# Designing a minibinder against an archaeal Roadblock/LAMTOR2 protein

A methionine projected from a helix of the target, an archaeal Roadblock/LAMTOR2 domain-containing protein, and both helices of the starting binder lay against it. The surrounding site was mostly nonpolar, with a loop at one end and a glutamate at the other.

Target sequence: MATGKATFQGRQQGINMADVASIEEVLTGLEEYPGVSEAVLVSRSGMHIAGNVPKGAHAETYVAMFAILLGAAETAISELKEKLDTVVINLERSRVMIVNNGPKALFVLRVTPDIDFNGLGDKLGEISQKLEGFL

Starting binder, 73 residues: NIDPNLSREELDQAENIASIFISAFQALIEVLEEIIKKRGSTPQKDFELKLAKNAKAVAKREKKIAQKLKKLQ

The two are predicted to dock like this:
């Protein structure tokens, strides 16, 4: 395909292009939520599914590290018999949130420190529900 | 694998990201090691500890690369 259109008819390598586009559209809505600057969807195996990775990081290394971090944290608290929901990394001027999205995926968000956590939680629930059909 | 054509600002960001991962994985390694010491190990604890140590090592390498590339600018 030499037309440059995003809707190519090429070889399907186990990737559903319509699903990826739909997931990207949903994540764009999350990035537009007040106080969210970046949103990435990562498989529990550490593969990038959708969303923008900050320039200055190799995408595969960046997203794999978050999946490994979540797995280690889950293992560290496994004695509590509770389900880990979120890991928060507090930076000088932002927060990175690693949010459990079930057995197949996780979110990585970069947010302002003053973000409305209750409102964000409601938004993430809405986004997670929209994604159920794709994951 | 840092792109060598990144700007100084982008290289600073890459170094900062790598430093965050080094610190986060170091903290988790310490927690996992303490849990193993107090409660005994399992295959899952051993696996996650090994992965966290490897991830920390990768982050250290990425930090060194960013620092070297900044010096070339």
């Amino acid at each position: 395909m030499a037309t440059g259109k995003a809707t190519f008819q090429g070889r399907q390598q186990g990737i559903n292009m319509a699903d990826v586009a739909s997931i990207e559209e949903v994540l764009t809505g999350l990035e537009e939520y007040p106080g969210v600057s970046e949103a990435v969807l990562v498989s529990r195996s550490g593969m990038h599914i959708a969303g923008n990775v900050p320039k200055g990081a190799h995408a595969e290394t960046y997203v794999a590290m978050f999946a490994i971090l979540l797995g280690a944290a889950e293992t560290a608290i496994s004695e509590l018999k509770e389900k880990l929901d979120t890991v928060v990394i507090n930076l000088e001027r932002s927060r990175v949130m690693i949010v459990n999205n079930g057995p197949k995926a996780l979110f990585v968000l970069r947010v302002t420190p003053d973000i409305d956590f209750n409102g964000l939680g409601d938004k993430l629930g809405e986004i997670s529900q929209k994604l159920e059909g794709f994951l | 694998n840092i792109d060598p054509n990144l700007s100084r600002e982008e290289l600073d960001q890459a170094e900062n990201i790598a430093s965050i991962f080094i610190s986060a994985f170091q903290a988790l390694i310490e927690v996992l090691e303490e849990i193993i010491k107090k409660r005994g190990s399992t295959p899952q604890k051993d696996f996650e500890l090994k992965l966290a140590k490897n991830a920390k090592a990768v982050a250290k390498r990425e930090k060194k690369i960013a620092q070297k590339l900044k010096k070339l600018q």

All structures here were modeled, so every effect on binding is a prediction rather than a measurement. Each variant was made by changing the current lead, the best binder up to that point.

## Variant 1

Changing glutamate 10 to aspartate and alanine 55 to glutamine gave a poorer predicted binder than the starting design. Binder Glu10, in helix 1, had rested against target Lys55, and binder Ala55, in helix 2, against target Ile68. The variant could not be placed reliably. A longer polar side chain may have fitted badly beside Ile68, though shortening residue 10 could also have contributed.

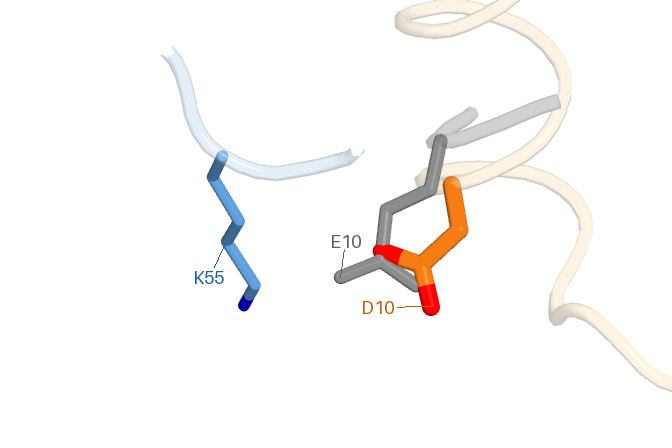
Glutamate 10 to aspartate near target Lys55, with the old side chain gray, the new one orange and the target residue blue. The close-ups each come from a single predicted structure, whose polar contacts are dashed; the text counts only contacts that most of the models share.

## Variant 2

Valine 31 to proline was strongly disfavored by the calculation. Binder Val31 had only grazed target Ala76, so little direct contact was at stake. Proline lacks the backbone amide hydrogen that a helix needs, and it probably distorted helix 1, although no dependable complex emerged to confirm this.

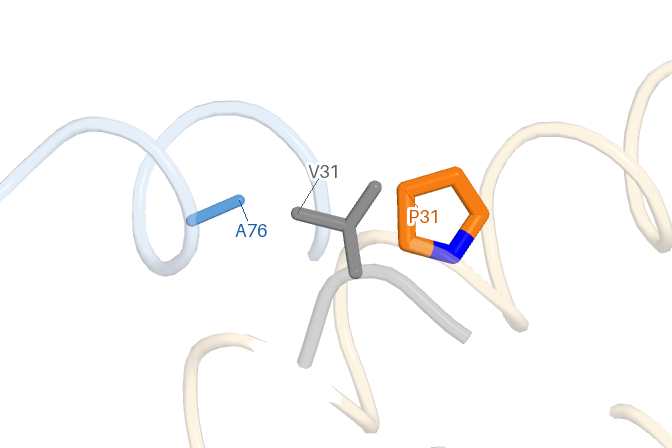
Valine 31 to proline near target Ala76, overlaid on the earlier design's pose.

## Variant 3

With glutamine 13 to tyrosine, leucine 32 to aspartate and valine 58 to methionine, predicted affinity decreased sharply. Binder Gln13 had brushed target Pro54, Lys55 and Arg110, Leu32 had covered target Thr75 and Ala76, and Val58 had met target Met65. The new binding geometry was uncertain. Replacing a packed leucine with a charge seemed the likeliest problem, but the changes were not separated.

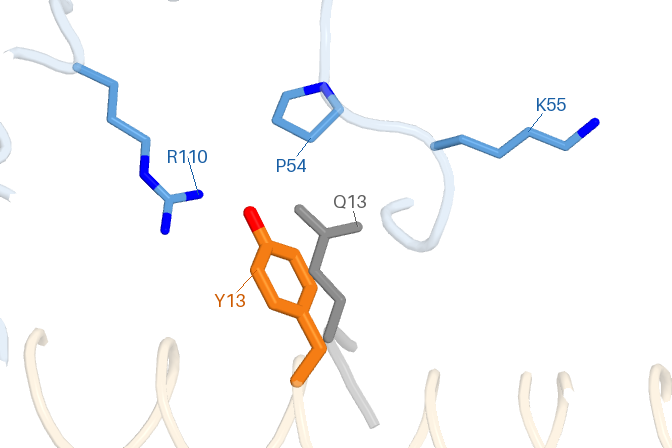
Glutamine 13 to tyrosine near target Pro54, Lys55 and Arg110, overlaid on the earlier pose.

## Variant 4

Glutamate 48 to glutamine increased predicted affinity, and this variant became the current lead. From helix 2, both side chains lay against target Gly71, Ala72 and Thr75, but glutamine added a hydrogen bond to the Ala72 backbone. A neutral amide is cheaper to take out of water than a carboxylate, which probably suited this uncharged patch.

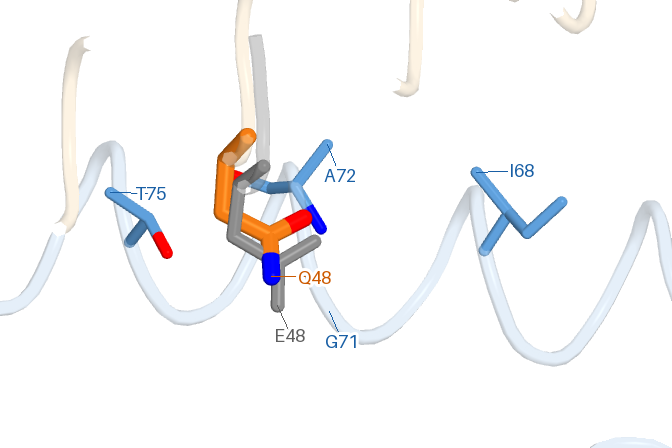
Glutamate 48 to glutamine beside target Ile68, Gly71, Ala72 and Thr75.

## Variant 5

Aspartate 3 to histidine with glutamine 13 to tryptophan left predicted affinity about level, and neither was kept. Binder residue 3, in the opening loop, went from no steady contact to grazing target His58. Trp13 retained glutamine's contact with target Pro54 and reached target Arg110. Binder Ile20, Leu28 and Glu62 also picked up target Ile89, Ala72 and Tyr62, respectively, yet the extra packing brought no predicted gain.

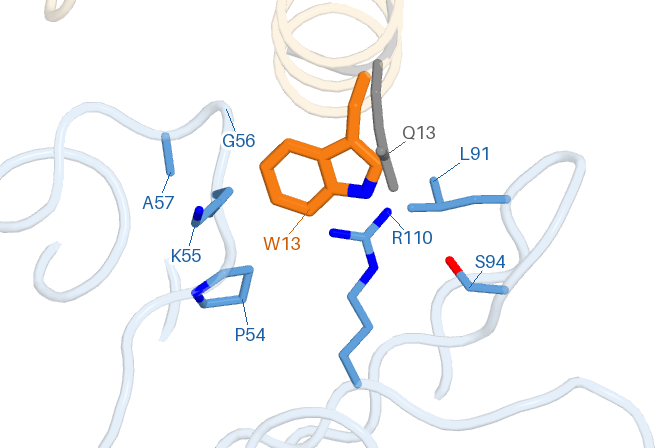
Glutamine 13 to tryptophan near target Pro54, Lys55 and Arg110, with the old binder overlaid on the new pose.

## Variant 6

Isoleucine 2 to threonine and leucine 32 to tryptophan produced a predicted loss. Binder Thr2 skimmed target His58, whereas isoleucine had had no regular partner. Trp32 stayed on target Thr75 and Ala76 and extended to Glu79. Some packing appeared elsewhere, but binder Gln48 lost its hydrogen bond, Leu28 left target Leu69, and Ala14 left target Gly56. The bulky ring may have shifted how the binder sat.

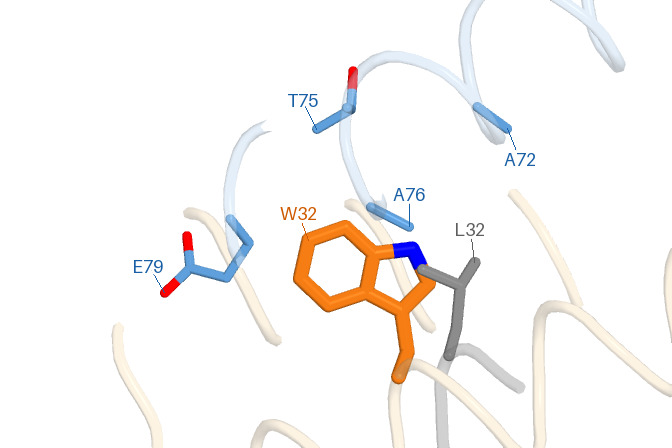
Leucine 32 to tryptophan beside target Ala72, Thr75, Ala76 and Glu79.

## Variant 7

Aspartate 3 to glutamate plus phenylalanine 25 to alanine made a far poorer predicted binder. Binder Asp3 had made no lasting contact, while Phe25 had spanned target Met65, Ile68 and Leu69 from helix 1. No trustworthy pose was found. Removing the ring probably left a hollow over this hydrophobic patch, although that change was not tried alone.

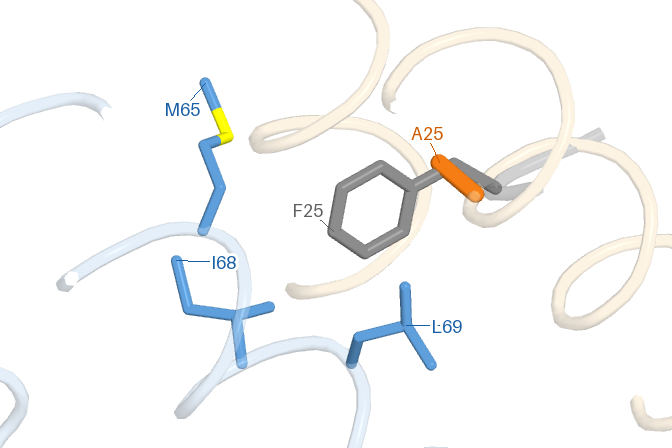
Phenylalanine 25 to alanine near target Met65, Ile68 and Leu69, overlaid on the earlier pose.

## Variant 8

Alanine 14 to histidine and glutamine 48 to histidine were together predicted to be harmless but no better, so the current lead stood. Binder residue 14 lost its contact with target Gly56, while Ile20 gained one with target Ile89. His48 still lay on target Gly71, Ala72 and Thr75, without the hydrogen bond. This suggested that removing the charge had mattered more in variant 4 than forming that bond.

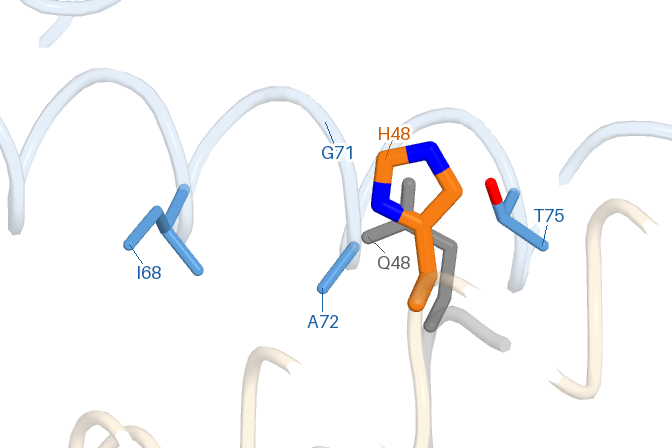
Glutamine 48 to histidine beside target Ile68, Gly71, Ala72 and Thr75.

## Variant 9

Combining aspartate 3 to histidine with phenylalanine 21 to aspartate caused a large predicted loss. Binder Phe21 had nestled among target Tyr62, Met65 and Phe66, and Asp3 had had no steady partner. The variant found no convincing placement. Because His3 had been tolerated in variant 5, the likelier cause was trading an aromatic ring for a charge in nonpolar surroundings.

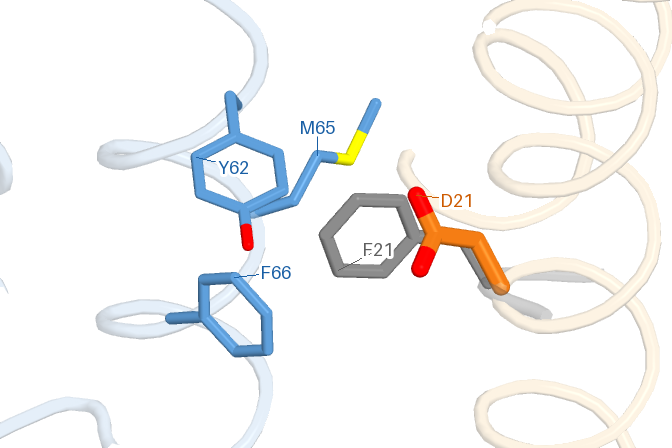
Phenylalanine 21 to aspartate near target Tyr62, Met65 and Phe66, overlaid on the earlier pose.

## Variant 10

Glutamine 13 to glutamate with alanine 24 to valine was strongly favored by the calculation, and both entered the current lead. Binder Ala24 had scarcely reached target Leu69 and Ile89, whereas valine packed against both. Residue 13 gave up its contact with target Pro54 and brought a like charge near target Glu38, which would ordinarily be unfavorable. Valine filling a small hydrophobic gap was therefore the more plausible explanation, though no variant isolated it.

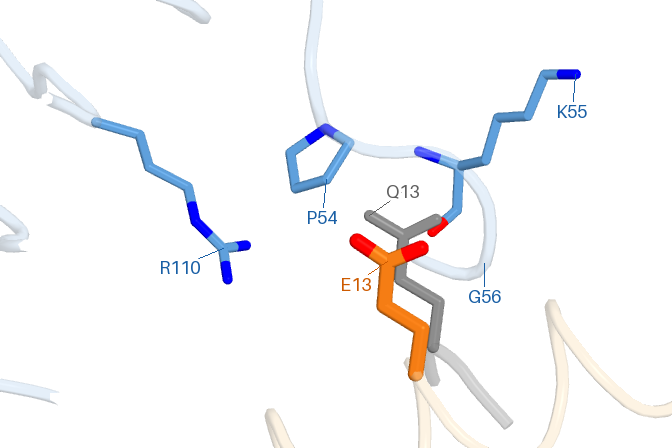
Glutamine 13 to glutamate beside target Pro54, Lys55, Gly56 and Arg110.

## Variant 11

Alanine 52 to serine was predicted to be very harmful. Binder Ala52, in helix 2, had made only glancing contact with target Ile68, too little to explain the result, and the new complex was poorly defined. Serine is more polar and a weaker helix former, so it may have unsettled the binder's own fold.

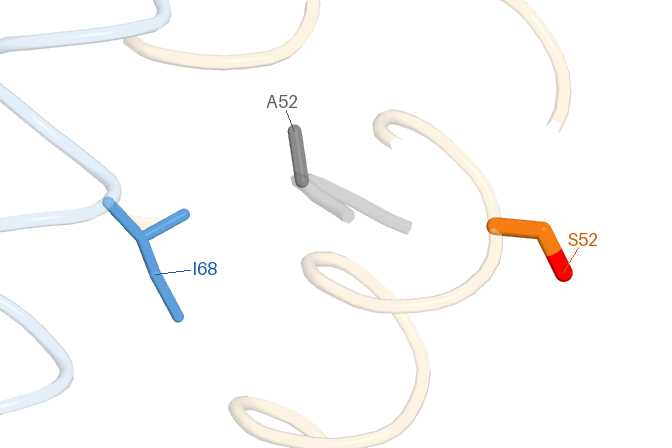
Alanine 52 to serine near target Ile68, overlaid on the earlier pose.

## Variant 12

After valine 24 to phenylalanine and leucine 32 to tyrosine, predicted affinity decreased steeply. Binder Val24 had fitted against target Leu69 and Ile89, and Leu32 against target Thr75 and Ala76. No reliable pose remained. Either ring may have been too large for its space, consistent with the predicted loss when position 32 held tryptophan.

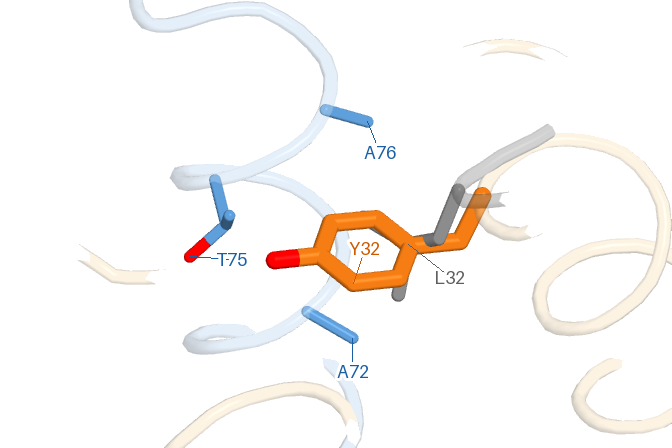
Leucine 32 to tyrosine near target Ala72, Thr75 and Ala76, overlaid on the earlier pose.

## Variant 13

Lysine 64 to glutamate and lysine 68 to phenylalanine made no appreciable difference to predicted affinity and were not carried forward. Neither position, late in binder helix 2, engaged the target before or after. That probably explained why even a charge reversal was tolerated.

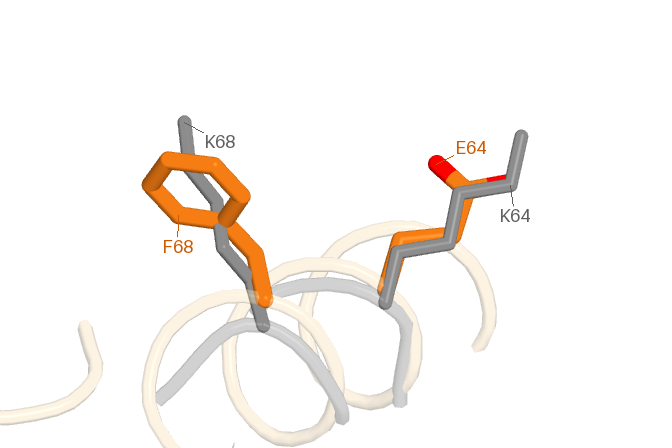
Lysine 64 to glutamate and lysine 68 to phenylalanine, with no target residue close enough to draw.

## Variant 14

Leucine 6 to tyrosine, glutamate 10 to asparagine and isoleucine 35 to serine yielded a much poorer predicted binder. Binder residue 6 lost its faint contact with target Gly56, while residue 10 settled more closely on target Lys55 and Gly56. Ile35 had covered target Ala76, but serine merely brushed target Glu79. Binder Phe21 also parted from target Tyr62. Reduced hydrophobic packing along helix 1 may have outweighed the closer fit at the target loop.

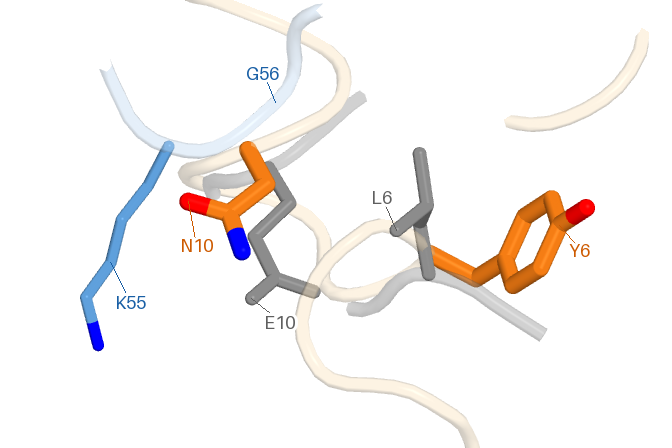
Glutamate 10 to asparagine and leucine 6 to tyrosine beside target Lys55 and Gly56.

## Variant 15

Glutamate 13 to arginine with arginine 39 to asparagine was disfavored by the calculation. Binder Arg13 removed the like-charge pairing with target Glu38, lay against target Lys55 and hydrogen-bonded to its backbone. Binder Glu10 also closed onto target Gly56. Residue 39 stayed against target Glu79, but its salt bridge became a hydrogen bond. Losing that charge pair may have cost more than the new contacts supplied.

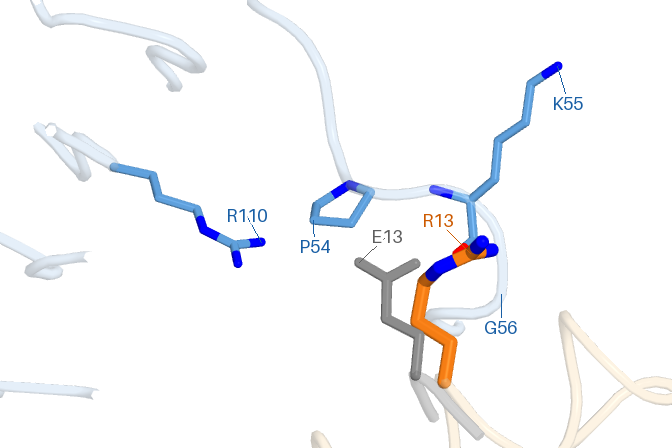
Glutamate 13 to arginine beside target Pro54, Lys55, Gly56 and Arg110.

## Variant 16

Isoleucine 2 to valine, arginine 39 to lysine and alanine 52 to serine brought a large predicted loss. Binder Ile2 had had no stable contact, Arg39 had paired with target Glu79, and Ala52 had grazed target Ile68. The variant's placement was unresolved. Serine alone had been similarly costly in variant 11, so little could be learned about the two conservative changes.

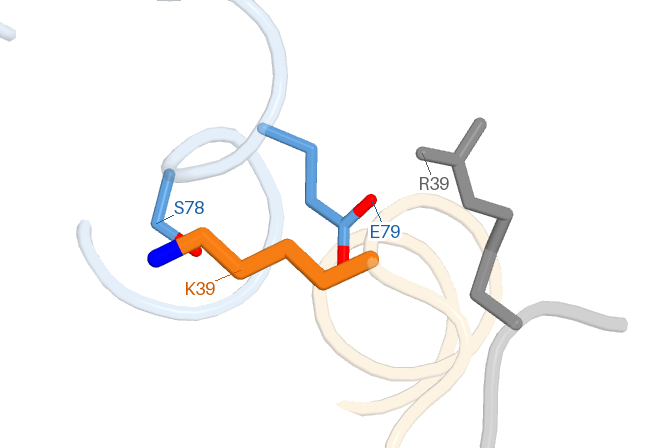
Arginine 39 to lysine near target Ser78 and Glu79, overlaid on the earlier pose.

## Variant 17

Serine 7 to asparagine, lysine 50 to asparagine and isoleucine 65 to glutamine gave a better predicted binder, which became the current lead. Binder residue 7 lay in the opening loop and the others in helix 2. None held a steady contact with the target before or after, so the interface did not explain the predicted gain.

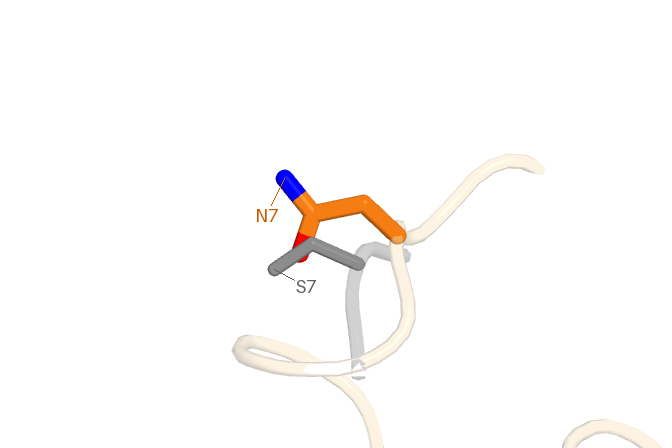
Serine 7 to asparagine, with no target residue near enough to draw.

## Variant 18

Glutamine 44 to methionine and valine 58 to aspartate were jointly predicted to be harmful. Binder residue 44 only skimmed target Thr75 in either form. Val58 had pressed against target Met65, which aspartate hardly reached, and binder Ala14 lost its contact with target Gly56. A carboxylate was probably a poor partner for the nonpolar methionine.

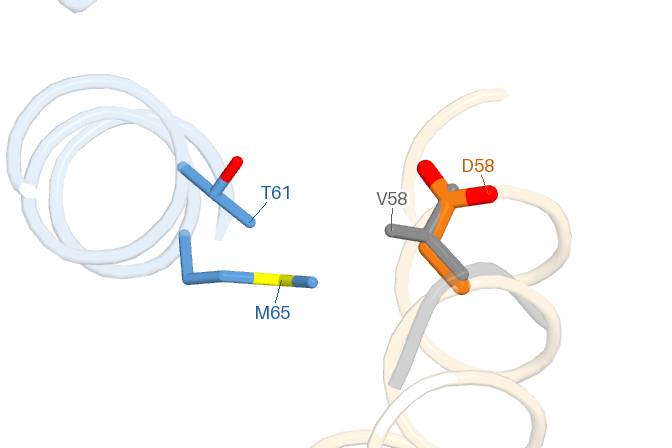
Valine 58 to aspartate beside target Thr61 and Met65.

## The final design

Variant 17 was the best overall and a far better predicted binder than the start. It carried glutamate 48 to glutamine, glutamine 13 to glutamate, alanine 24 to valine, serine 7 to asparagine, lysine 50 to asparagine and isoleucine 65 to glutamine.

Final sequence: NIDPNLNREELDEAENIASIFISVFQALIEVLEEIIKKRGSTPQKDFQLNLAKNAKAVAKREKKQAQKLKKLQ

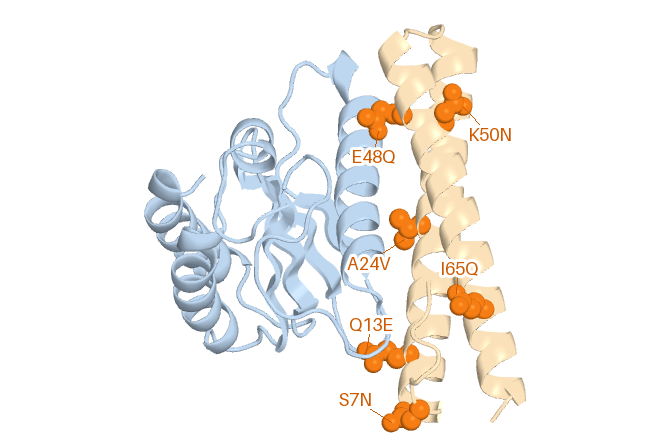
The final complex, with the target pale blue, the binder pale orange and side chains that differ from the start as orange spheres.

## What this target wanted from a binder

The predictions favored a closely fitted hydrophobic face on binder helix 1. Aromatic Phe21 and Phe25 flanked target Met65, a modest Val24 met target Leu69 and Ile89, and aliphatic Leu28, Leu32 and Ile35 followed the target helix to Ala76. On binder helix 2, the preferred pattern was a neutral residue at 48 facing target Ala72, alanine at 52, and compact nonpolar residues at 55 and 58 against target Ile68 and Met65. At the edge, binder Arg39 and Lys45 supplied positive charge for target Glu79.

The calculation disfavored proline within helix 1 and serine at 52. It also disfavored variants that included aspartate at 21, 32 or 58, large rings at 24 or 32, small side chains at 25 or 35, or a neutral residue at 39, although each of these came with other changes.